User: The target is a nuclear transport factor 2 family protein from Agromyces, and the binder is an 87-residue minibinder.

Target sequence: MVMMLASPAAADPPTIDDFSETFPDVNPCTGLIHTVTIDHTFFQHHHGDRFIEHGVSSVTTSSGFEGGGTSTFVETDGAFVFRLLDVLSDEAGSRIMARAIFIADPVTGAVRVDRFDLKCVHDAS

Starting binder sequence: DEEFYFFVFRAEGEDDSLERLRRIFSYLVEEIFERLDDDDDEDKIIIMERVEELFEQSKKVKTAKEIRRLMFVLLKQFSFFLRIKSR

Here is the predicted structure of the unmutated complex.
Amino acid sequence: MVMMLASPAAADPPTIDDFSETFPDVNPCTGLIHTVTIDHTFFQHHHGDRFIEHGVSSVTTSSGFEGGGTSTFVETDGAFVFRLLDVLSDEAGSRIMARAIFIADPVTGAVRVDRFDLKCVHDAS
Amino acid sequence: DEEFYFFVFRAEGEDDSLERLRRIFSYLVEEIFERLDDDDDEDKIIIMERVEELFEQSKKVKTAKEIRRLMFVLLKQFSFFLRIKSR
Repeated sequence: MVMMLASPAAADPPTIDDFSETFPDVNPCTGLIHTVTIDHTFFQHHHGDRFIEHGVSSVTTSSGFEGGGTSTFVETDGAFVFRLLDVLSDEAGSRIMARAIFIADPVTGAVRVDRFDLKCVHDAS
Repeated sequence: DEEFYFFVFRAEGEDDSLERLRRIFSYLVEEIFERLDDDDDEDKIIIMERVEELFEQSKKVKTAKEIRRLMFVLLKQFSFFLRIKSR
């Protein structure tokens, strides 16, 4: 095990975890498929009954976008929370902005907040 | 879906964390498929295949850490697609 086991009475030291992914997705500026590559660094820890993960990302695409952002993932007895903000840009000055907020009841699965925003800031028509 | 309500009522615990996260993951997958069914965009096939792949992976992983990673991937990747169909 690379990380310490959770301790309900005290905060565990954070672990650092790297994760990379590559996948096809729709480019919101063009409507065309491009390949997205994301390199994540996650900082994870348990604090009592809570799991908390902060992520920093570096993103590139086959269509020439580069950028990154941050994320937060929190699990508690009362809430499952995910937040994300990524900003990418290309040499032409187009930008892709992705924001997400998702909050759900971890026991019932009931969604309390479900906001996903994705936009191209510059026209690519 | 009524099936999700039945599964969500499972008891909490360290062993149950993995199963709870699997249930939330399944809920998200169904939400994405329902939104894709309302969309007649030709690109939905690519997205459906990727979502199906993530769902199949979620059934094979053995730890809560692995499910959290897949859930992060699902939520991050589909924030780009789900933008206008979210509440």

Expert: Everything here is computed, not measured: the structures are predicted, and each effect comes from comparing how a structure prediction model scores the interface before and after a change.

User: The first round is a single substitution, Arg69Tyr, in helix 3 of the binder. What does Arg69 do, and does Tyr do it as well?

Expert: Arg69 forms a salt bridge with target Asp17 and lies against target Phe19. Arg69Tyr is predicted to weaken binding, so the starting design remains the parent sequence. The model cannot place Tyr69 with confidence, so no new contacts can be read. A likely reason is that Tyr carries no positive charge to pair with Asp17.

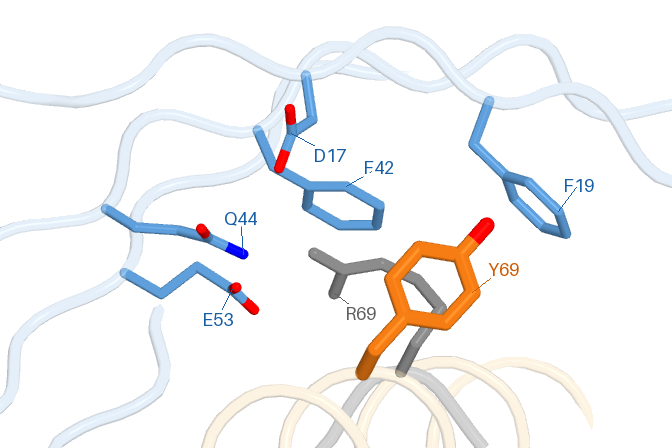
Arg69Tyr, with the old side chain in gray, the new one in orange and target residues Asp17, Phe19, Phe42, Gln44 and Glu53 in blue. Only one of the repeated predictions is pictured each time, with dashes for its possible hydrogen bonds; the text follows the consensus of the predictions, so the two can differ.

User: The next round pairs Tyr27Gln in helix 1 with Lys85His in the C-terminal loop. What were those two residues touching?

Expert: Tyr27 rests on target Val111, while Lys85 has no lasting contact with the target. The pair scores above the parent and is carried forward. Gln27 now sits against target Gly109, and His85 makes only faint contact with target Asp114, Phe116 and Asp117. Nearby, binder Arg23 gains target Thr108 and binder Phe78 gains target Phe116, but binder Ser79, Phe80 and Arg83 each lose a contact. That mixed picture doesn't explain the gain, and the two changes can't be separated.

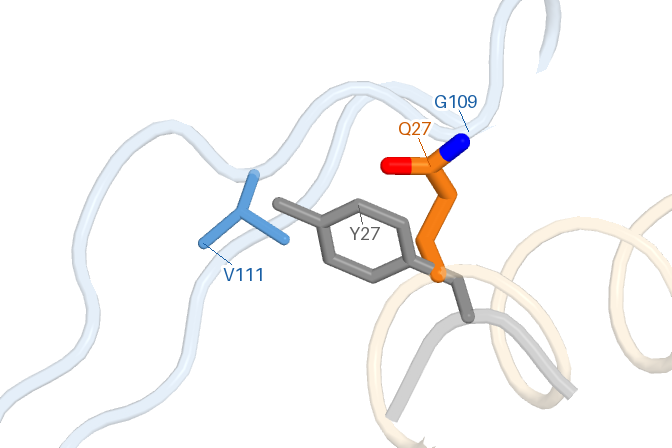
Tyr27Gln beside target residues Gly109 and Val111.

User: Now Leu21Met, alone, in helix 1. Leu21 and Met are both hydrophobic, so is there anything to choose between them?

Expert: Leu21 packs against target Glu75 and Phe80. Changing it to Met is predicted to be beneficial, and Met21 joins the parent sequence. It keeps both contacts and adds target Phe73. Met's longer, flexible side chain probably covers more of this greasy patch.

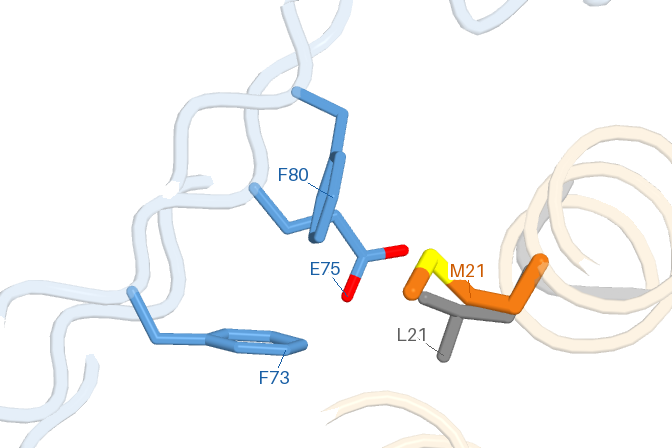
Leu21Met beside target residues Phe73, Glu75 and Phe80.

User: Next is Arg20Tyr/Lys76Pro/Phe80Met, one change in helix 1 and two in helix 3. What is at stake at each position?

Expert: Arg20 has a salt bridge with target Glu75 and touches target Pro106. Lys76 packs on target Ile38, His40 and Leu84 and pairs its charge with target Asp86. Binder Phe80 covers target Phe23, Ile38, Asp86 and Ala98. The triple substitution scores far below the parent and is dropped. Tyr20 still touches Glu75 and Pro106, but Pro76 has no steady contact, Met80 keeps only target Asp25, and the whole binder shifts. Proline tends to disrupt helices, which may contribute, though the three changes can't be told apart.

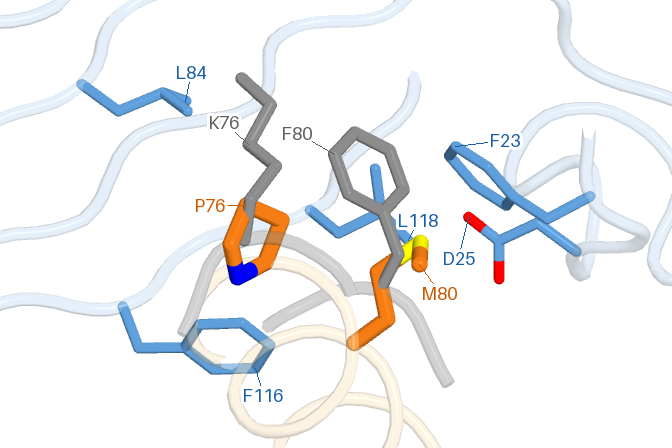
Lys76Pro and Phe80Met, with the old binder laid onto the new pose, beside target residues Phe23, Asp25, Leu84, Phe116 and Leu118.

User: The following round is Glu31Asn/Phe78Val. Glu31 is in helix 1 and Phe78 in helix 3; what surrounds them?

Expert: Glu31 sits close to target Asp114, negative near negative, and Phe78 packs on target Phe116. Together the changes are predicted to strengthen binding, and both are kept. Asn31 lies loosely near target Val111 and Asp114, while Val78 still packs on Phe116. Relief of the like-charge clash is a plausible cause, but the round doesn't show how much either substitution contributes.

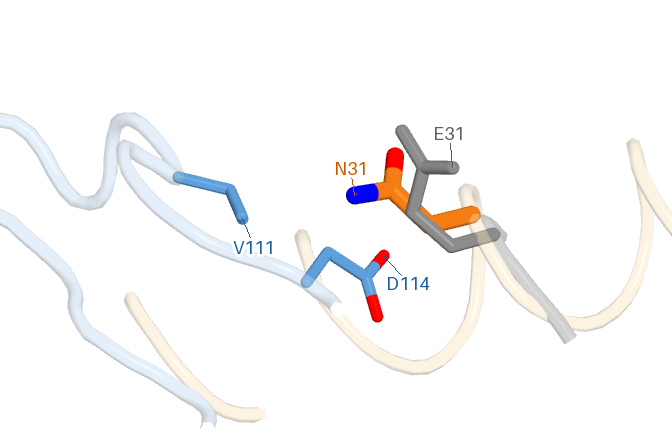
Glu31Asn beside target residues Val111 and Asp114.

User: Back to position 69, this time with Arg69Leu. What does the arginine hold in the current parent?

Expert: It keeps its salt bridge with target Asp17 and packs on target Phe19 and Phe42. Arg69Leu is predicted to be strongly deleterious, so Arg69 stays. Leu69 has no reliable predicted placement. Like Tyr, Leu cannot offer a positive charge to Asp17, which probably accounts for at least part of the loss.

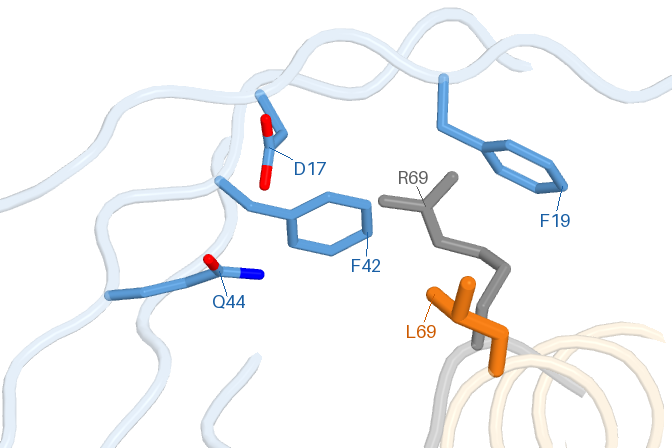
Arg69Leu beside target residues Asp17, Phe19, Phe42 and Gln44.

User: Position 21 is also revisited, with Met21Tyr. Can an aromatic ring fit where Met touches target Phe73, Glu75 and Phe80?

Expert: The model says it can: Tyr21 scores above the parent and is carried forward. It gives up the contact with Phe73 but keeps Glu75 and Phe80, and adds a hydrogen bond to Glu75. Combining an aromatic face with a polar group probably suits a site where a phenylalanine lies next to an acid. Around it, binder Lys65 and Arg68 gain salt bridges with target Asp17 and Glu53, while binder Ser17 loses its hydrogen bond to Glu75.

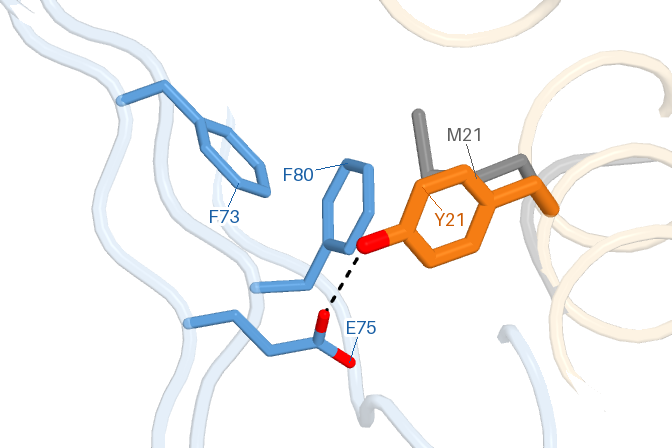
Met21Tyr beside target residues Phe73, Glu75 and Phe80.

User: In the next round Gln27 becomes Arg. What does Gln27 do now, and does a longer, charged side chain help?

Expert: Gln27 only grazes target Gly109 and Val111. Gln27Arg is predicted to weaken binding, so Gln27 is retained. Arg27 packs on Gly109 and its side chain hydrogen-bonds to the backbone of target Thr108, so the visible contacts improve while the score falls. They don't explain the result.

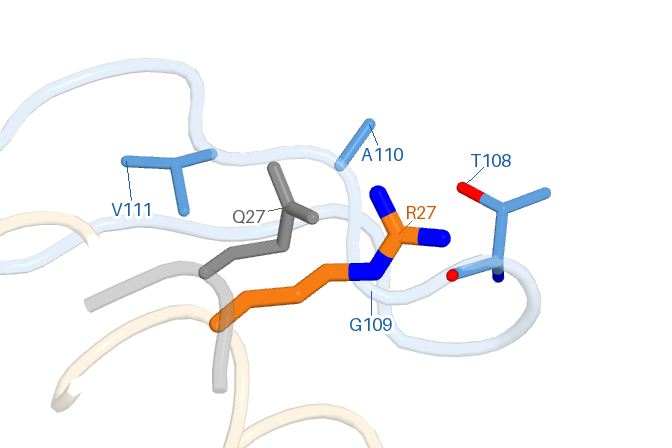
Gln27Arg beside target residues Thr108, Gly109, Ala110 and Val111.

User: Then comes Arg20Ser/Phe72Glu/Arg83Glu. What do those three residues contribute before the change?

Expert: Arg20 pairs with target Glu75 and hydrogen-bonds to the backbone of target Pro106. Phe72, in helix 3, is surrounded by target His40, Phe42, Ser71, Phe82 and Leu84. Arg83, in the loop, lightly touches target Leu118. The combination scores far below the parent and is rejected. None of the three new side chains is placed with confidence. Putting a charged Glu among target aromatics is a likely problem, but the round doesn't isolate it.

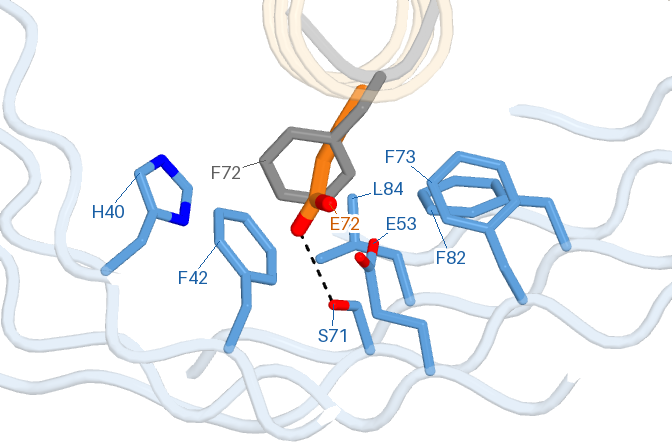
Phe72Glu beside target residues His40, Phe42, Glu53, Ser71, Phe73, Phe82 and Leu84.

User: What about Met71His/Phe72Met, two neighbors in helix 3?

Expert: Met71 packs on target Phe80 and Phe82; Phe72 still fills the pocket of His40, Phe42, Ser71, Phe82 and Leu84. This pair is predicted to weaken binding greatly, and the parent is unchanged. His71 keeps both of its phenylalanine contacts, whereas Met72 loses His40 and Leu84. The lost aromatic packing at 72 may matter, though His71 could also contribute.

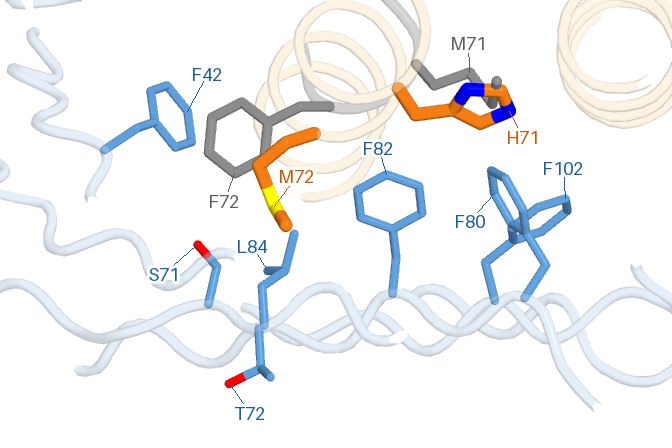
Met71His and Phe72Met beside target residues Phe42, Ser71, Thr72, Phe80, Phe82, Leu84 and Phe102.

User: The next round is Arg20Glu/Tyr21Met in helix 1. What is there to lose?

Expert: Arg20 has its salt bridge with target Glu75 and its hydrogen bond to the Pro106 backbone; Tyr21 hydrogen-bonds to Glu75 and packs on it and target Phe80. The pair scores far below the parent, so both original residues stay. Neither new side chain has a trustworthy position. Glu20 would place a negative charge near Glu75, a probable source of repulsion, but the effect of Met21 is not separated from it.

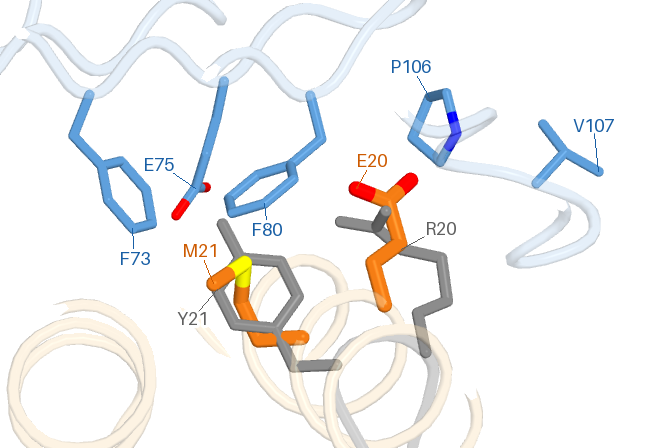
Arg20Glu and Tyr21Met beside target residues Phe73, Glu75, Phe80, Pro106 and Val107.

User: Now Gln77Arg/Phe80Leu/Phe81Asn, covering the end of helix 3 and the start of the loop. What do the old residues touch?

Expert: Gln77 hydrogen-bonds to target Glu21 and packs on target Phe23. Binder Phe80 covers target Phe23, Ile38, Asp86 and Ala98, and Phe81 touches target Val26. The triple change is predicted to be severely deleterious and goes no further. Arg77 keeps only Phe23, Leu80 keeps Phe23 and Ala98, and Asn81 swaps Val26 for a hydrogen bond to target Asp25. Leu's smaller side chain may cover less surface at 80, but no single change can be blamed.

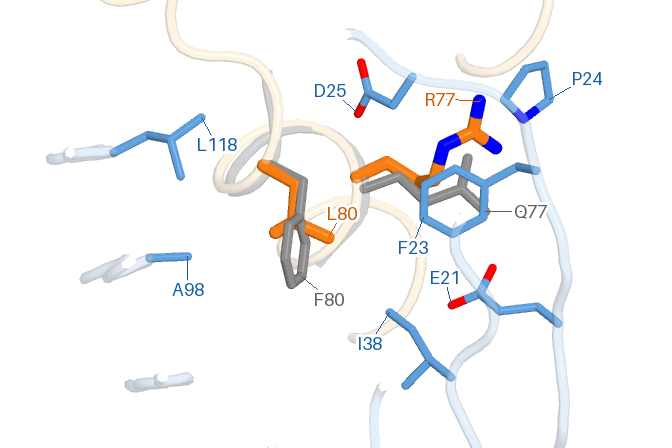
Phe80Leu and Gln77Arg beside target residues Glu21, Phe23, Pro24, Asp25, Ile38, Ala98 and Leu118.

User: Tyr21Arg/Lys76Ile comes next. One change adds a charge near target Glu75 and the other removes one near target Asp86. How does that balance?

Expert: Before the change, Tyr21 bonds to Glu75 and packs on target Phe80, while Lys76 packs on target Ile38, His40 and Leu84 and pairs with Asp86. The exchange scores far below the parent and is discarded. Arg21 does form a salt bridge with Glu75, but binder Arg20 loses its own. Ile76 packs on target His40, Phe82 and Leu84 but cannot pair with Asp86. That missing charge is a likely contributor, though the two changes remain entangled.

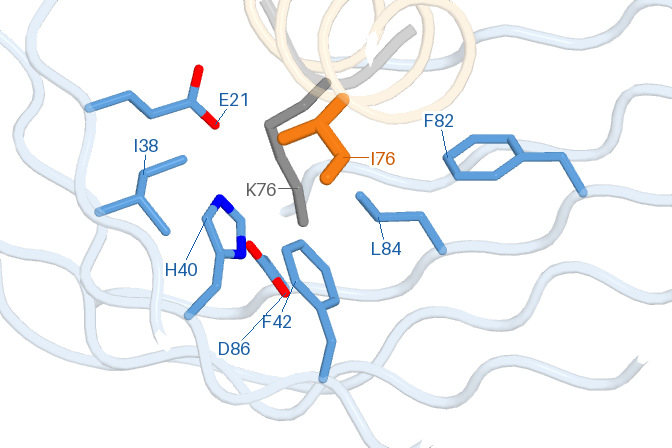
Lys76Ile beside target residues Glu21, Ile38, His40, Phe42, Phe82, Leu84 and Asp86.

User: Leu75Phe is tried alone in helix 3. Leu75 packs on target Phe82, Leu84, Phe102 and Phe116, so would one more aromatic belong there?

Expert: The prediction is strongly against it: Leu75Phe is expected to weaken binding by a large margin, and Leu75 is kept. Phe75 touches the same four residues, but contacts elsewhere disappear: binder Ile46 with target Pro24, Lys76 with target Asp86, and Phe81 with target Val26. The bulkier ring probably doesn't fit without disturbing its surroundings.

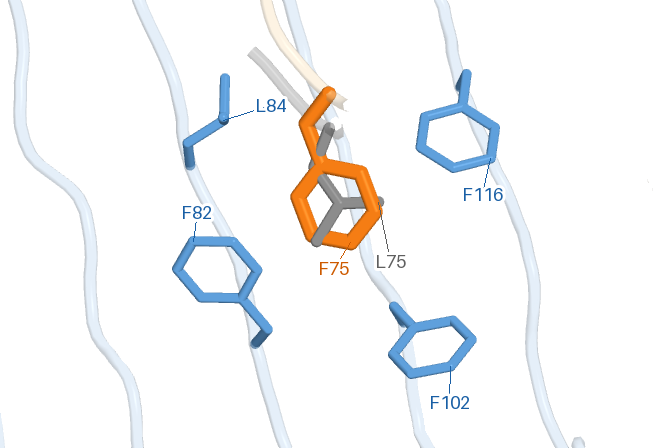
Leu75Phe beside target residues Phe82, Leu84, Phe102 and Phe116.

User: Phe72Ile now tests position 72 by itself. Is a branched aliphatic side chain enough among target His40, Phe42, Ser71, Phe82 and Leu84?

Expert: Not according to the model, which puts Phe72Ile below the parent; Phe72 stays. Ile72 retains only Phe42 and Phe82. Its smaller, non-aromatic side chain probably fills less of the pocket.

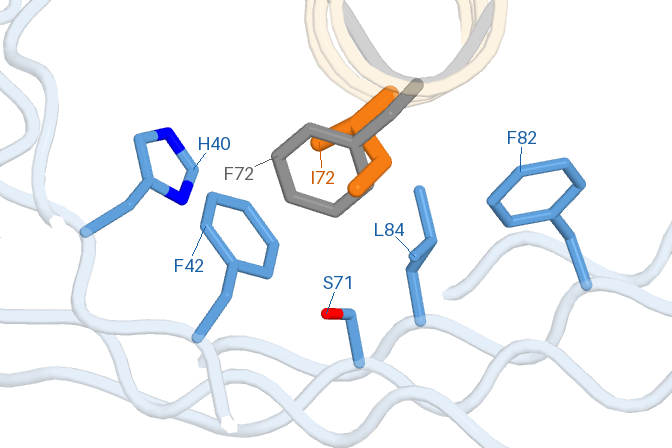
Phe72Ile beside target residues His40, Phe42, Ser71, Phe82 and Leu84.

User: The next round combines Tyr21Met/Leu28Phe in helix 1 with Leu82Pro in the loop. What are the starting contacts?

Expert: Tyr21 bonds to target Glu75 and packs on it and target Phe80, Leu28 packs on target Phe102, and Leu82 on target Phe116. The trio is predicted to strengthen binding and becomes the new parent sequence. Met21 touches target Phe73, Glu75 and Phe80; Phe28 reaches both Phe102 and Phe116; Pro82 moves to target Val26, Pro28 and Leu118. The wider hydrophobic contact may help, but credit can't be divided. In particular, this doesn't show that Met beats Tyr at 21.

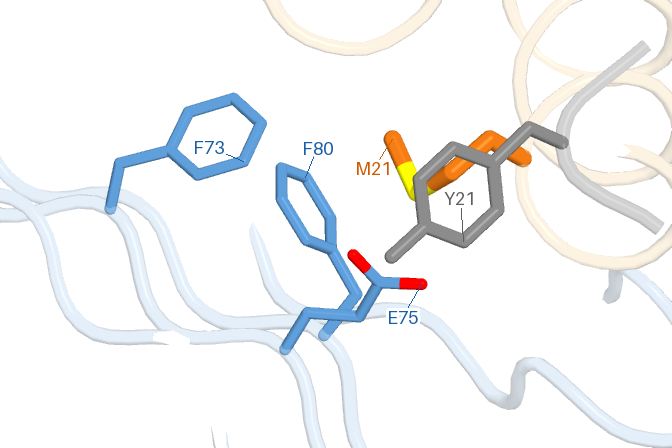
Tyr21Met beside target residues Phe73, Glu75 and Phe80.

User: Gln27Arg returns in this new parent, where Gln27 packs on target Gly109 and Val111. Does the changed background matter?

Expert: This time the substitution is predicted to be neutral, and Gln27 is left in place. Arg27 again packs on Gly109 and bonds through its side chain to the Thr108 backbone, while losing Val111. The new bond and the lost contact may roughly offset each other, but why the earlier background was less forgiving is unclear.

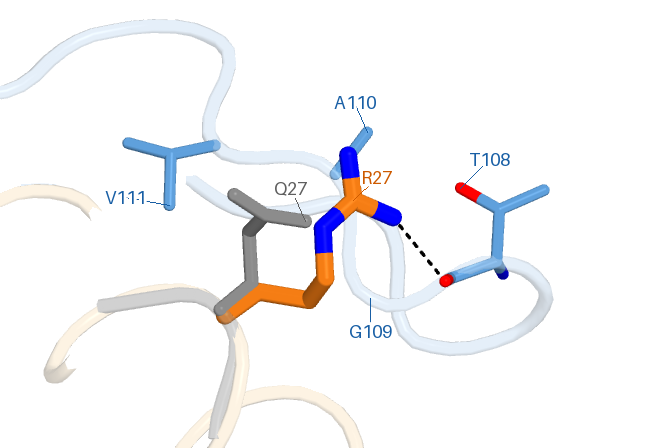
Gln27Arg in the new parent, beside target residues Thr108, Gly109, Ala110 and Val111.

User: Next is Phe72Leu/Gln77Ser in helix 3. What do these residues hold now?

Expert: Phe72 packs on target His40, Phe42, Ser71, Phe73 and Phe82; Gln77 hydrogen-bonds to target Glu21 and packs on target Phe23. The pair scores far below the parent and is not adopted. Leu72 keeps His40, Phe42 and Phe82, and Ser77 keeps Phe23 but not the bond to Glu21. Both side chains are smaller, so lost coverage is a reasonable suspicion, without showing which loss counts more.

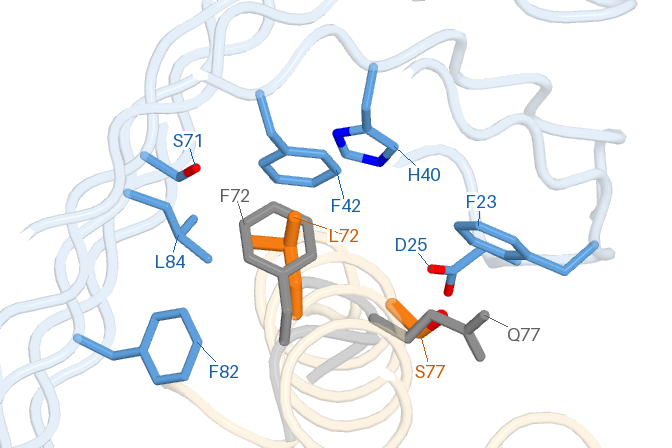
Phe72Leu and Gln77Ser beside target residues Phe23, Asp25, His40, Phe42, Ser71, Phe82 and Leu84.

User: And Glu3Leu/Arg20Gln/Val73Ser? Glu3 and Arg20 are in helix 1, Val73 in helix 3.

Expert: Glu3 has no steady target contact, Arg20 packs on target Asp77 and Pro106, and Val73 packs on target Phe19. Together the changes leave the predicted binding about the same, so the parent sequence stands. Leu3 still touches nothing, Gln20 keeps Pro106 but loses Asp77, and Ser73 trades Phe19 for a hydrogen bond to target Glu21. Small gains and losses may cancel, and individual effects stay hidden.

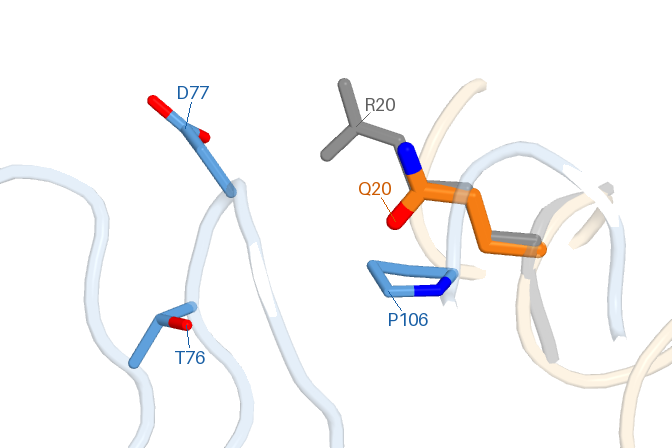
Arg20Gln beside target residues Thr76, Asp77 and Pro106.

User: Which design is best overall, and how does it differ from the start?

Expert: It is the parent sequence set by Tyr21Met/Leu28Phe/Leu82Pro, which also carries Tyr27Gln, Glu31Asn, Phe78Val and Lys85His. It scores far above the starting design, with a confidently predicted interface.

Final binder sequence: DEEFYFFVFRAEGEDDSLERMRRIFSQFVENIFERLDDDDDEDKIIIMERVEELFEQSKKVKTAKEIRRLMFVLLKQVSFFPRIHSR

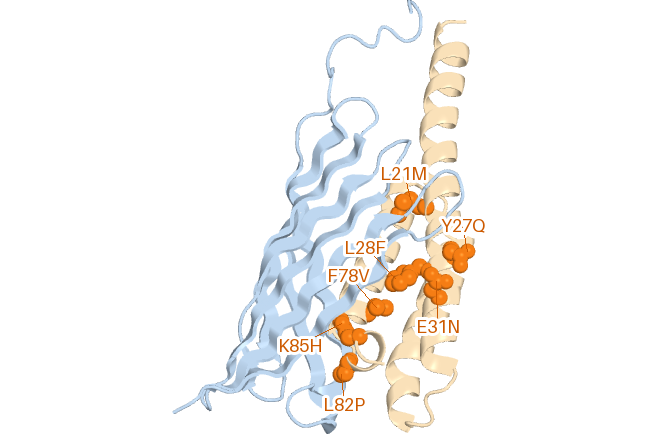
The whole final complex, with the target in pale blue, the binder in pale orange and side chains that differ from the start as orange spheres.

User: So what does this target want from a binder?

Expert: The predictions favor a helix 3 that matches a greasy surface edged with acids. The clearest evidence comes from single substitutions. Position 69 wants Arg, facing target Asp17 and Phe19; Tyr and Leu both score lower. Position 72 favors Phe among target His40, Phe42 and Phe82: Ile alone is worse, and every round with Glu, Met or Leu there also falls. Position 75 wants Leu, because Phe is predicted to be much worse despite touching the same residues.

Evidence at other helix 3 positions comes only from combined changes. Keeping Lys76 near target Asp86, Gln77 near target Glu21 and Phe80 over target Phe23 and Ala98 is the cautious choice, since every round altering them scores far lower.

In helix 1, position 21 needs a side chain that covers target Phe80 beside Glu75. Met improves on Leu, and Tyr improves on Met in the background where they are compared directly. Arg20 is worth keeping near target Glu75 and Pro106, though Gln is tolerated in one combination. Phe28, against target Phe102 and Phe116, appears only in a favorable combination. At position 31, a neutral Asn looks safer than Glu beside target Asp114. Gln27 needs no extra charge: Arg is worse in one background and neutral in another.

Above all, avoid removing positive charges that face the target's acids, adding negative charges near them, or shrinking the aromatic at 72. Nor does a contact guarantee a gain: Arg27 adds a hydrogen bond without improving the predicted binding.